# Reading a minibinder's interface with a PilZ domain-containing protein

The starting design was an 88-residue minibinder that laid four strands and their loops against a largely stranded face of its target, a PilZ domain-containing protein from unclassified Eubacteriales. All structures and binding effects here were computed, and none was tested experimentally.

Target: MSEEKNNVENELVLDSTISTVILHIFKPSGEELNLSNKLDIEIQSITKHGIEFRTFFCLKKKMSFCFELVLNDEYKIVLVAEIADIIEEQDDYIYKCRYLHLSSMEESRINEYLGRHMVRKEG

Starting design: MSEKVKEFLATIEDRIKSEDLESEEDFENLMSDIAKDAGVKFLYIQDGNLLFIAAFDGYLIIVKVDENGEASIGHRELSKEDYEDDLN

At the center, binder L43, I45, L51 and I62 covered a mostly nonpolar patch that included target H24, F26, C66, V78, V80 and L100. Around it, binder D47, K64, E67 and R76 formed salt bridges with target K76, E106, R109 and E82, respectively. The binder's tail followed the target loop from P28 to G30. Each round mutated the best design so far, and mutations were carried forward only when they improved the prediction.

## The tail and the central strands

Round 1 made E81→K in the tail, where the glutamate had no lasting target contact. Predicted binding dropped. The lysine found no partner either, and although binder I45, I53 and A55 gained contacts, nothing at the interface explained the decline.

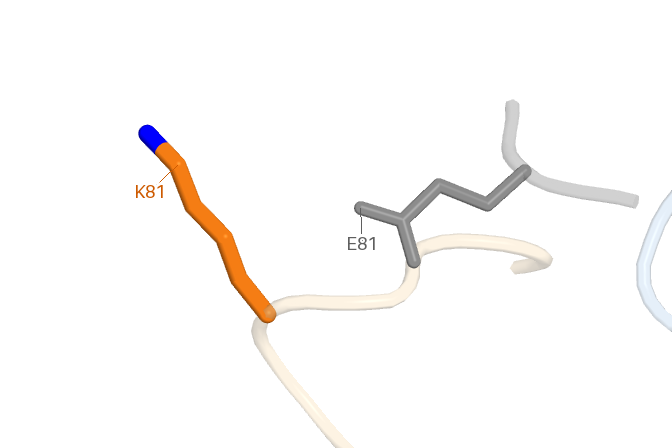
E81→K, with the old binder overlaid on the new pose, the old side chain gray and the new one orange; target residues, otherwise blue, are too distant to appear. In every panel, a dashed line is a polar contact in that particular model; a bond that most other predictions lack is treated as absent in the text.

Round 2 combined I45→F, K64→R and E67→I. I45 had touched target H24, C66 and V78, K64 had held target E106 and the H101 backbone, and E67 had paired with target R109. The modeled interface was plausibly less stable. Arginine kept the bridge to target E106, but neither F45 nor I67 held a contact, so lost packing and a lost charge pair were both possible causes.

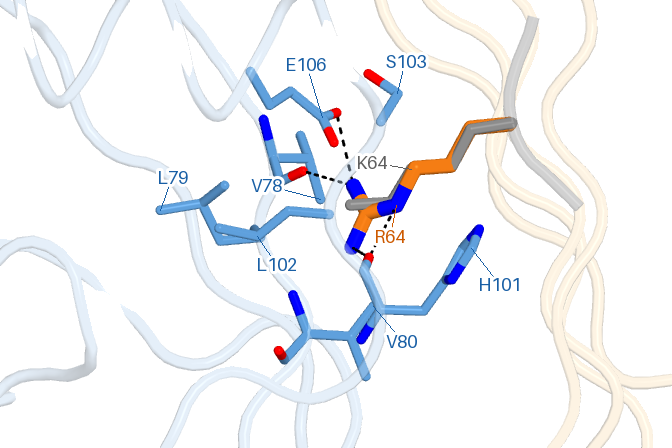
K64→R among target V78, H101, E106 and their neighbors.

Round 3 made L51→A, trimming a second-strand leucine that rested on target V78 and V80. The mutation seemed unfavorable to predicted binding. Alanine reached neither valine, probably leaving that nonpolar surface poorly covered in this design.

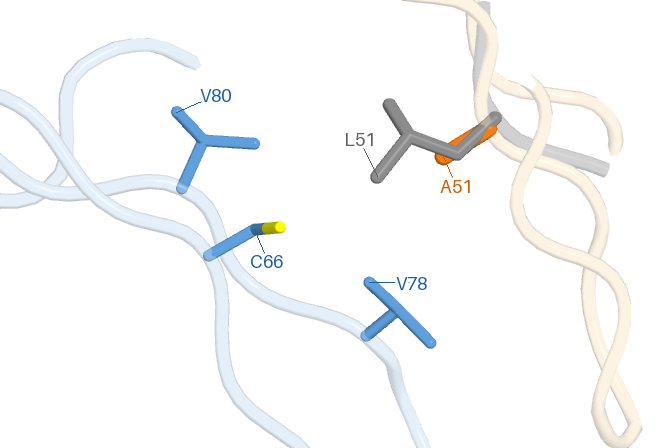
L51→A opposite target C66, V78 and V80.

Round 4 paired L43→I, over target H24 and F26, with G74→A, which as glycine had grazed target H101. My guess from the models was that binding was unchanged. Isoleucine kept both partners and added target E32, while alanine settled against target H101. Extra contacts did not automatically make a better design.

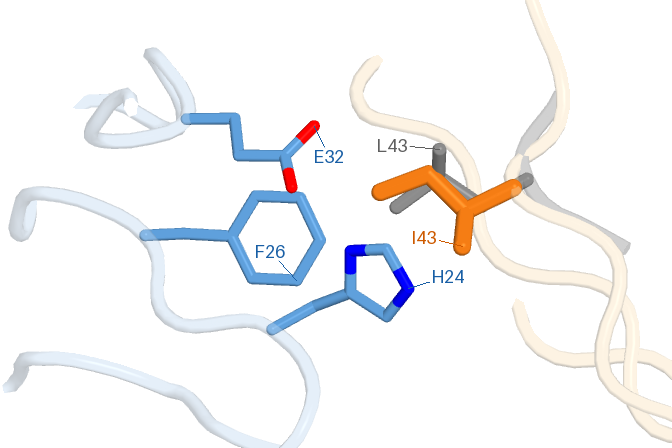
L43→I beside target H24, F26 and E32.

## The loops and the sheet between them

Round 5 made G48→Q at a loop glycine that skimmed target K76. Predicted binding stayed level. Glutamine hydrogen-bonded to the target E74 backbone and leaned on target Y75, but binder D47 stopped packing against target K76, perhaps offsetting the gain.

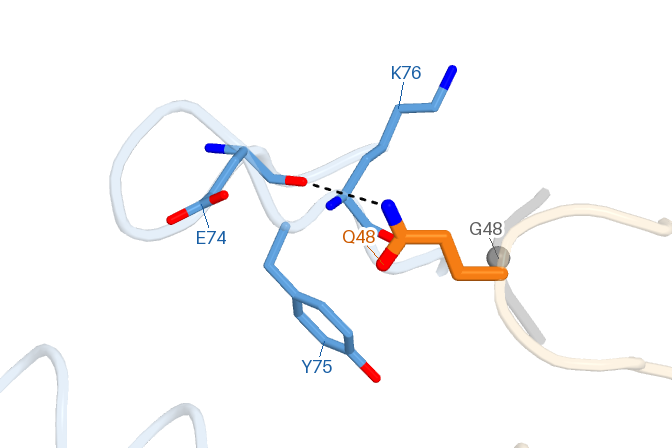
G48→Q near target E74, Y75 and K76.

Round 6 combined E67→Q, S79→K and E81→Q. E67 had bridged to target R109, S79 had made backbone hydrogen bonds with target P28 and S29, and E81 had been free. The computed interface was plausibly less stable. Neither glutamine engaged the target, K79 only brushed target P28, and binder I45 lost some packing. Any of these losses could have contributed.

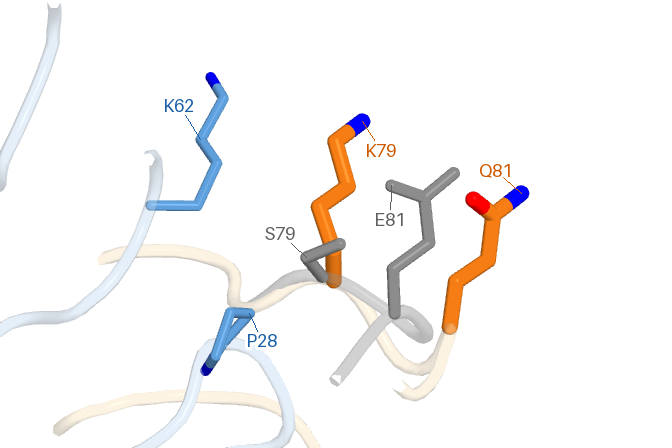
S79→K and E81→Q with target P28 and K62.

Round 7 joined L51→I, over target V78 and V80, to L60→T, at the fringe of target S64 and L100. In the models, the pair seemed unfavorable to binding. I51 retained only target V78, T60 made no lasting contact, and binder I45 slipped off target V78. Thinner central packing was a likely cause, though neither mutation was tested alone.

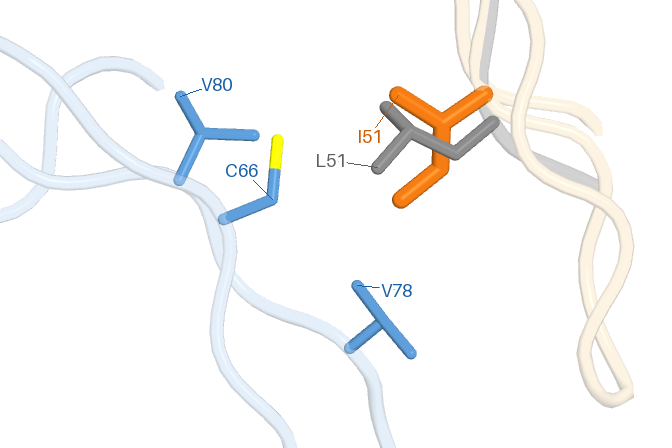
L51→I facing target C66, V78 and V80.

Round 8 made N88→S at the binder's terminus, which had no regular partner. My guess was that this left predicted binding unchanged. Serine also stayed unengaged, as suited a position outside the interface.

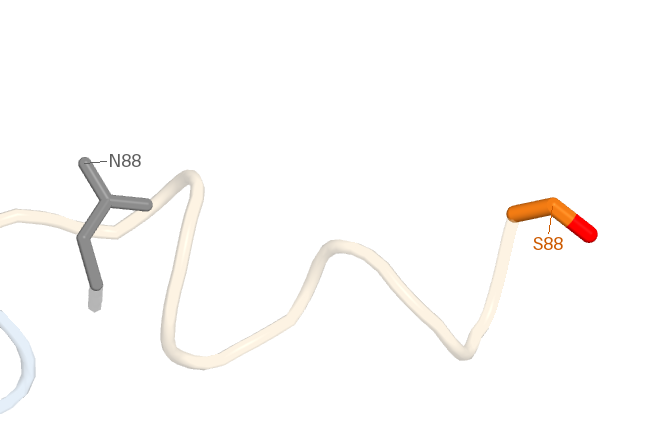
N88→S, with the old binder overlaid on the new pose and no target residue close enough to draw.

Round 9 made D82→A, replacing an aspartate hydrogen-bonded to the target S29 backbone. Predicted binding fell. Alanine merely grazed that serine, and binder I62 lost touch with target L100. A methyl group cannot accept a hydrogen bond, so the tail had probably lost an anchor.

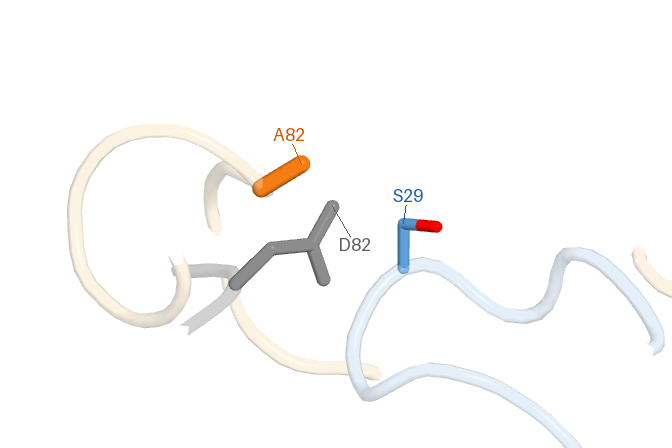
D82→A near target S29, with the old binder overlaid on the new pose.

Round 10 paired D47→Y with L87→M. D47 had bridged to target K76 while sitting near the like-charged target E68, and L87 had touched target C58. The modeled interface was plausibly as stable as before. Tyrosine hydrogen-bonded to target E68 and lay against target K76 and V78, while methionine scarcely reached target C58. The new packing may have been balanced by the lost salt bridge and looser tail.

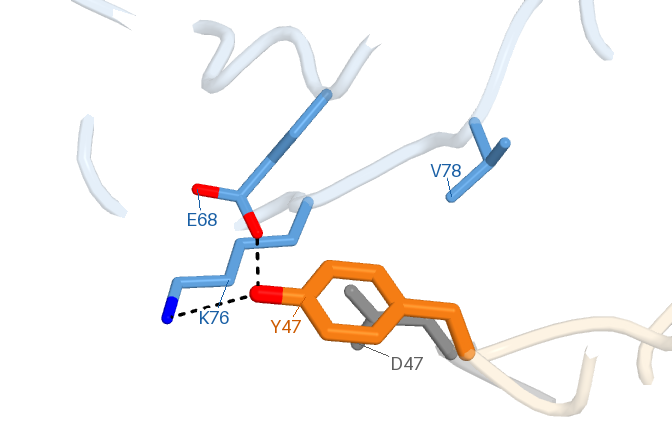
D47→Y with target E68, K76 and V78.

## Across the face of the sheet

Round 11 combined L60→F and R76→E. L60 had only skirted target S64 and L100, whereas R76 had contacted target E82, L100 and the K62 backbone. The pair seemed favorable to predicted binding, and both mutations were carried forward. F60 spread across target F26, G30 and L100. E76 formed a salt bridge with target R98, despite lying near the negative target E82. Fuller packing, the new charge pair or both could have helped.

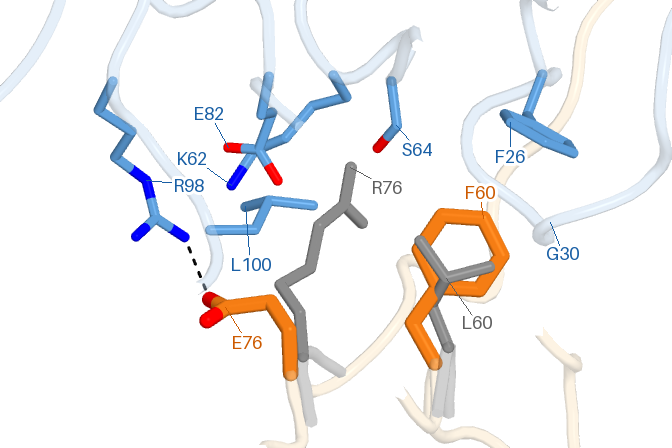
R76→E and L60→F with target residues including F26, G30, E82, R98 and L100.

Round 12 made L43→S, I45→L and N68→Y. L43 had covered target H24 and F26, I45 had covered target H24, C66 and V78, and N68 had brushed target M105. My guess from the models was that the set weakened binding. S43 hydrogen-bonded to target E32, L45 touched target L23 and V78, and Y68 remained peripheral. Neither first-strand position now covered target H24, which may have mattered, as may the tail's lost contacts with target P28.

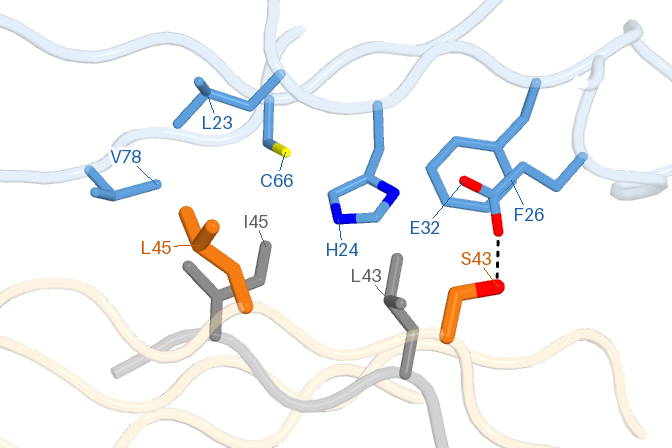
I45→L and L43→S with target L23, H24, F26, E32, C66 and V78.

Round 13 combined I45→F, S72→N and E76→N. I45 had sat on the central patch, S72 had hydrogen-bonded to target H101, and E76 had paired with target R98. Predicted binding dropped sharply. All of those interactions disappeared, although the asparagines still touched target S103 and L100. As in round 2, F45 found no stable contact, suggesting that its ring fitted the site poorly.

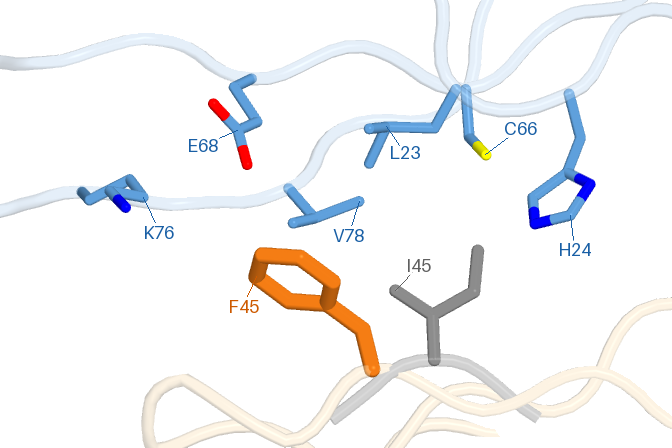
I45→F with target H24, C66, V78 and nearby residues.

Round 14 made L43→Y, K64→D and I73→S. L43 had rested on target H24 and F26, K64 had held target H101 and E106, and I73 had grazed target H101. The computed interface was plausibly far less stable. The binder could not be placed reliably, so no new contacts could be read. Repulsion between binder D64 and target E106 was one reasonable suspect.

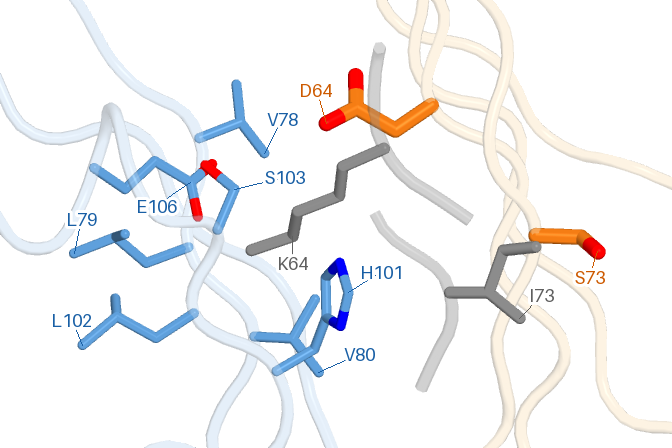
K64→D and I73→S with target residues including V78, H101 and E106.

## The loop after the first strand and its neighbors

Round 15 made D47→F alone, replacing the aspartate that paired with target K76 near target E68. The mutation seemed favorable to modeled binding and joined the best design so far. The ring lay against target E68, V70, K76 and I77, while binder N49 gained hydrogen bonds to target E106 and the V78 backbone. Long charged side chains offer nonpolar stems, and packing across these and their neighbors probably helped. Charge relief alone was a weaker explanation, since tyrosine had also removed the charge without a net gain, albeit in a different background.

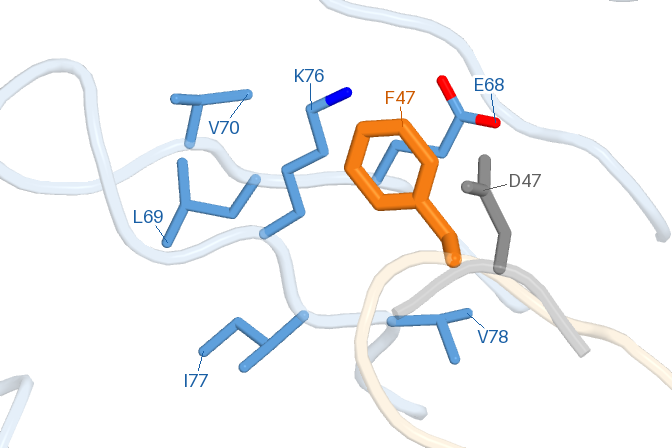
D47→F beside target E68, L69, V70, K76, I77 and V78.

Round 16 made L51→T, where leucine now touched target C66, V78 and V80. My guess was that predicted binding was unchanged. Threonine hardly reached the valines, but binder F47 picked up target V78 and binder I62 picked up target V80. That cover may explain why a smaller residue was tolerated here when alanine had not been earlier.

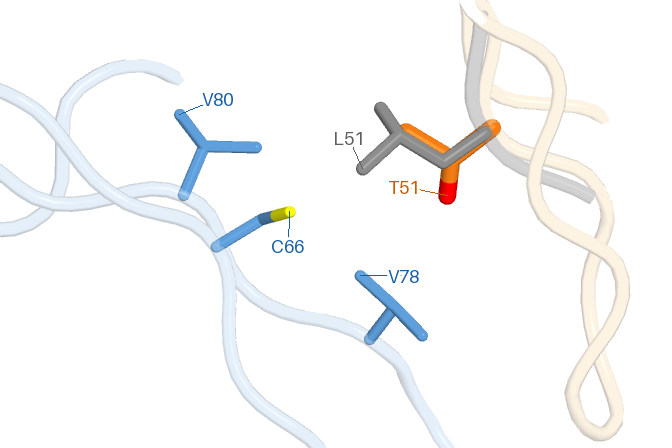
L51→T opposite target C66, V78 and V80.

## The tail and the strands leading to it

Round 17 paired E81→L with N88→M, at positions that lightly touched target P28 and F57, respectively. Predicted binding stayed level. L81 still brushed target P28 and M88 brushed target C58, so the added nonpolar surface probably went largely unburied.

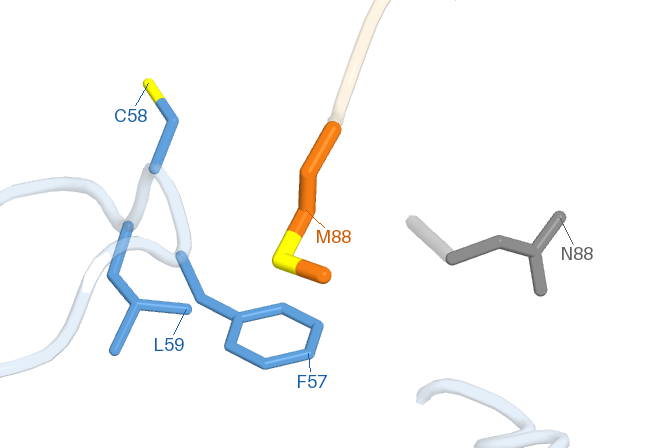
N88→M near target F57, C58 and L59, with the old binder overlaid on the new pose.

Round 18 combined F60→L and D66→N. F60 had lain against target F26 and G30, and D66 against target M105. The modeled interface was plausibly as stable as before. Leucine made only glancing contacts, N66 kept its partner, and binder I62 and G74 gained contacts with target V80 and H101. This suggested that the ring was dispensable here, without proving that R76→E had supplied the earlier gain.

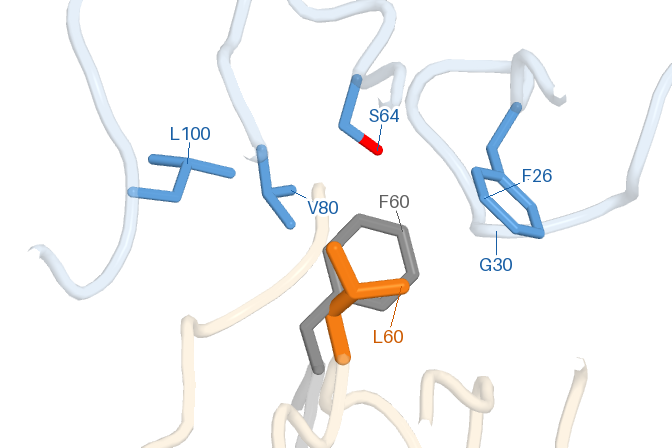
F60→L among target F26, G30, S64, V80 and L100.

Round 19 made F8→L, H75→T and S79→Y. Of the old residues, only S79 had engaged the target, through packing and a backbone hydrogen bond with target P28. The set seemed favorable to predicted binding, and all three were kept. Y79 preserved those contacts, lay against target K62 and E82, and hydrogen-bonded to the latter. L8 and T75 stayed off the target, making tyrosine the likeliest contributor, although it was never tested alone.

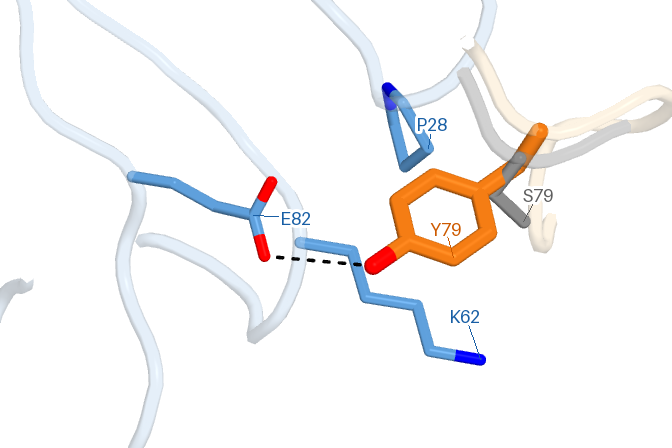
S79→Y with target P28, K62 and E82.

## What this target wants from a binder

The best design overall carried F8→L, D47→F, L60→F, H75→T, R76→E and S79→Y. It was predicted to bind far better than the start, with a confidently modeled interface.

Final design: MSEKVKELLATIEDRIKSEDLESEEDFENLMSDIAKDAGVKFLYIQFGNLLFIAAFDGYFIIVKVDENGEASIGTEELYKEDYEDDLN

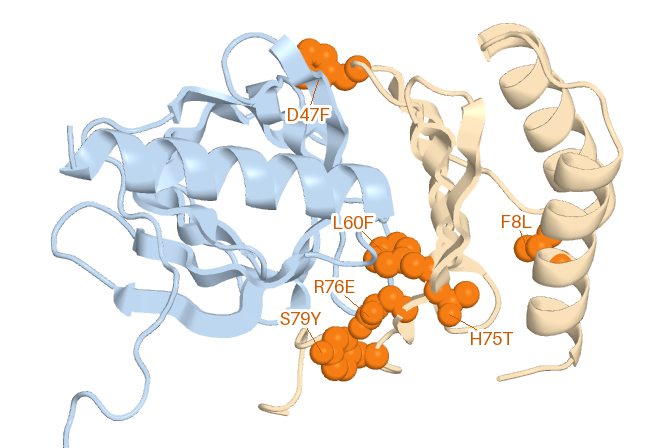
The final complex, with the target pale blue, the binder pale orange and side chains that differ from the start as orange spheres.

The predictions favored aliphatic side chains at binder positions 43, 45 and 51, covering target H24, F26, C66, V78 and V80 with help from binder I53. Position 43 accepted leucine or isoleucine. Every design that replaced I45 fared worse, though always with other mutations present. Leucine was the safest choice at 51, with threonine tolerated when neighbors covered for it.

At the edges, the predictions favored aromatic rings that had a surface to lie on: phenylalanine at 47 against target V70 and I77 and, less certainly, tyrosine at 79 reaching target K62 and E82. Position 60 accepted phenylalanine or leucine. The favored polar contacts joined binder K64 to target E106, E67 to target R109, E76 to target R98, S72 to target H101, and D82 to the target S29 backbone. Of these, only D82 was tested on its own.

The predictions argued against alanine at 51 or 82 and lysine at 81 and, more tentatively, against a bulky ring at 45 or an acid at 64. They offered no reward for the changes tried at 48 or 88, and favored extending the packing at the edges while keeping the center covered and the tail anchored.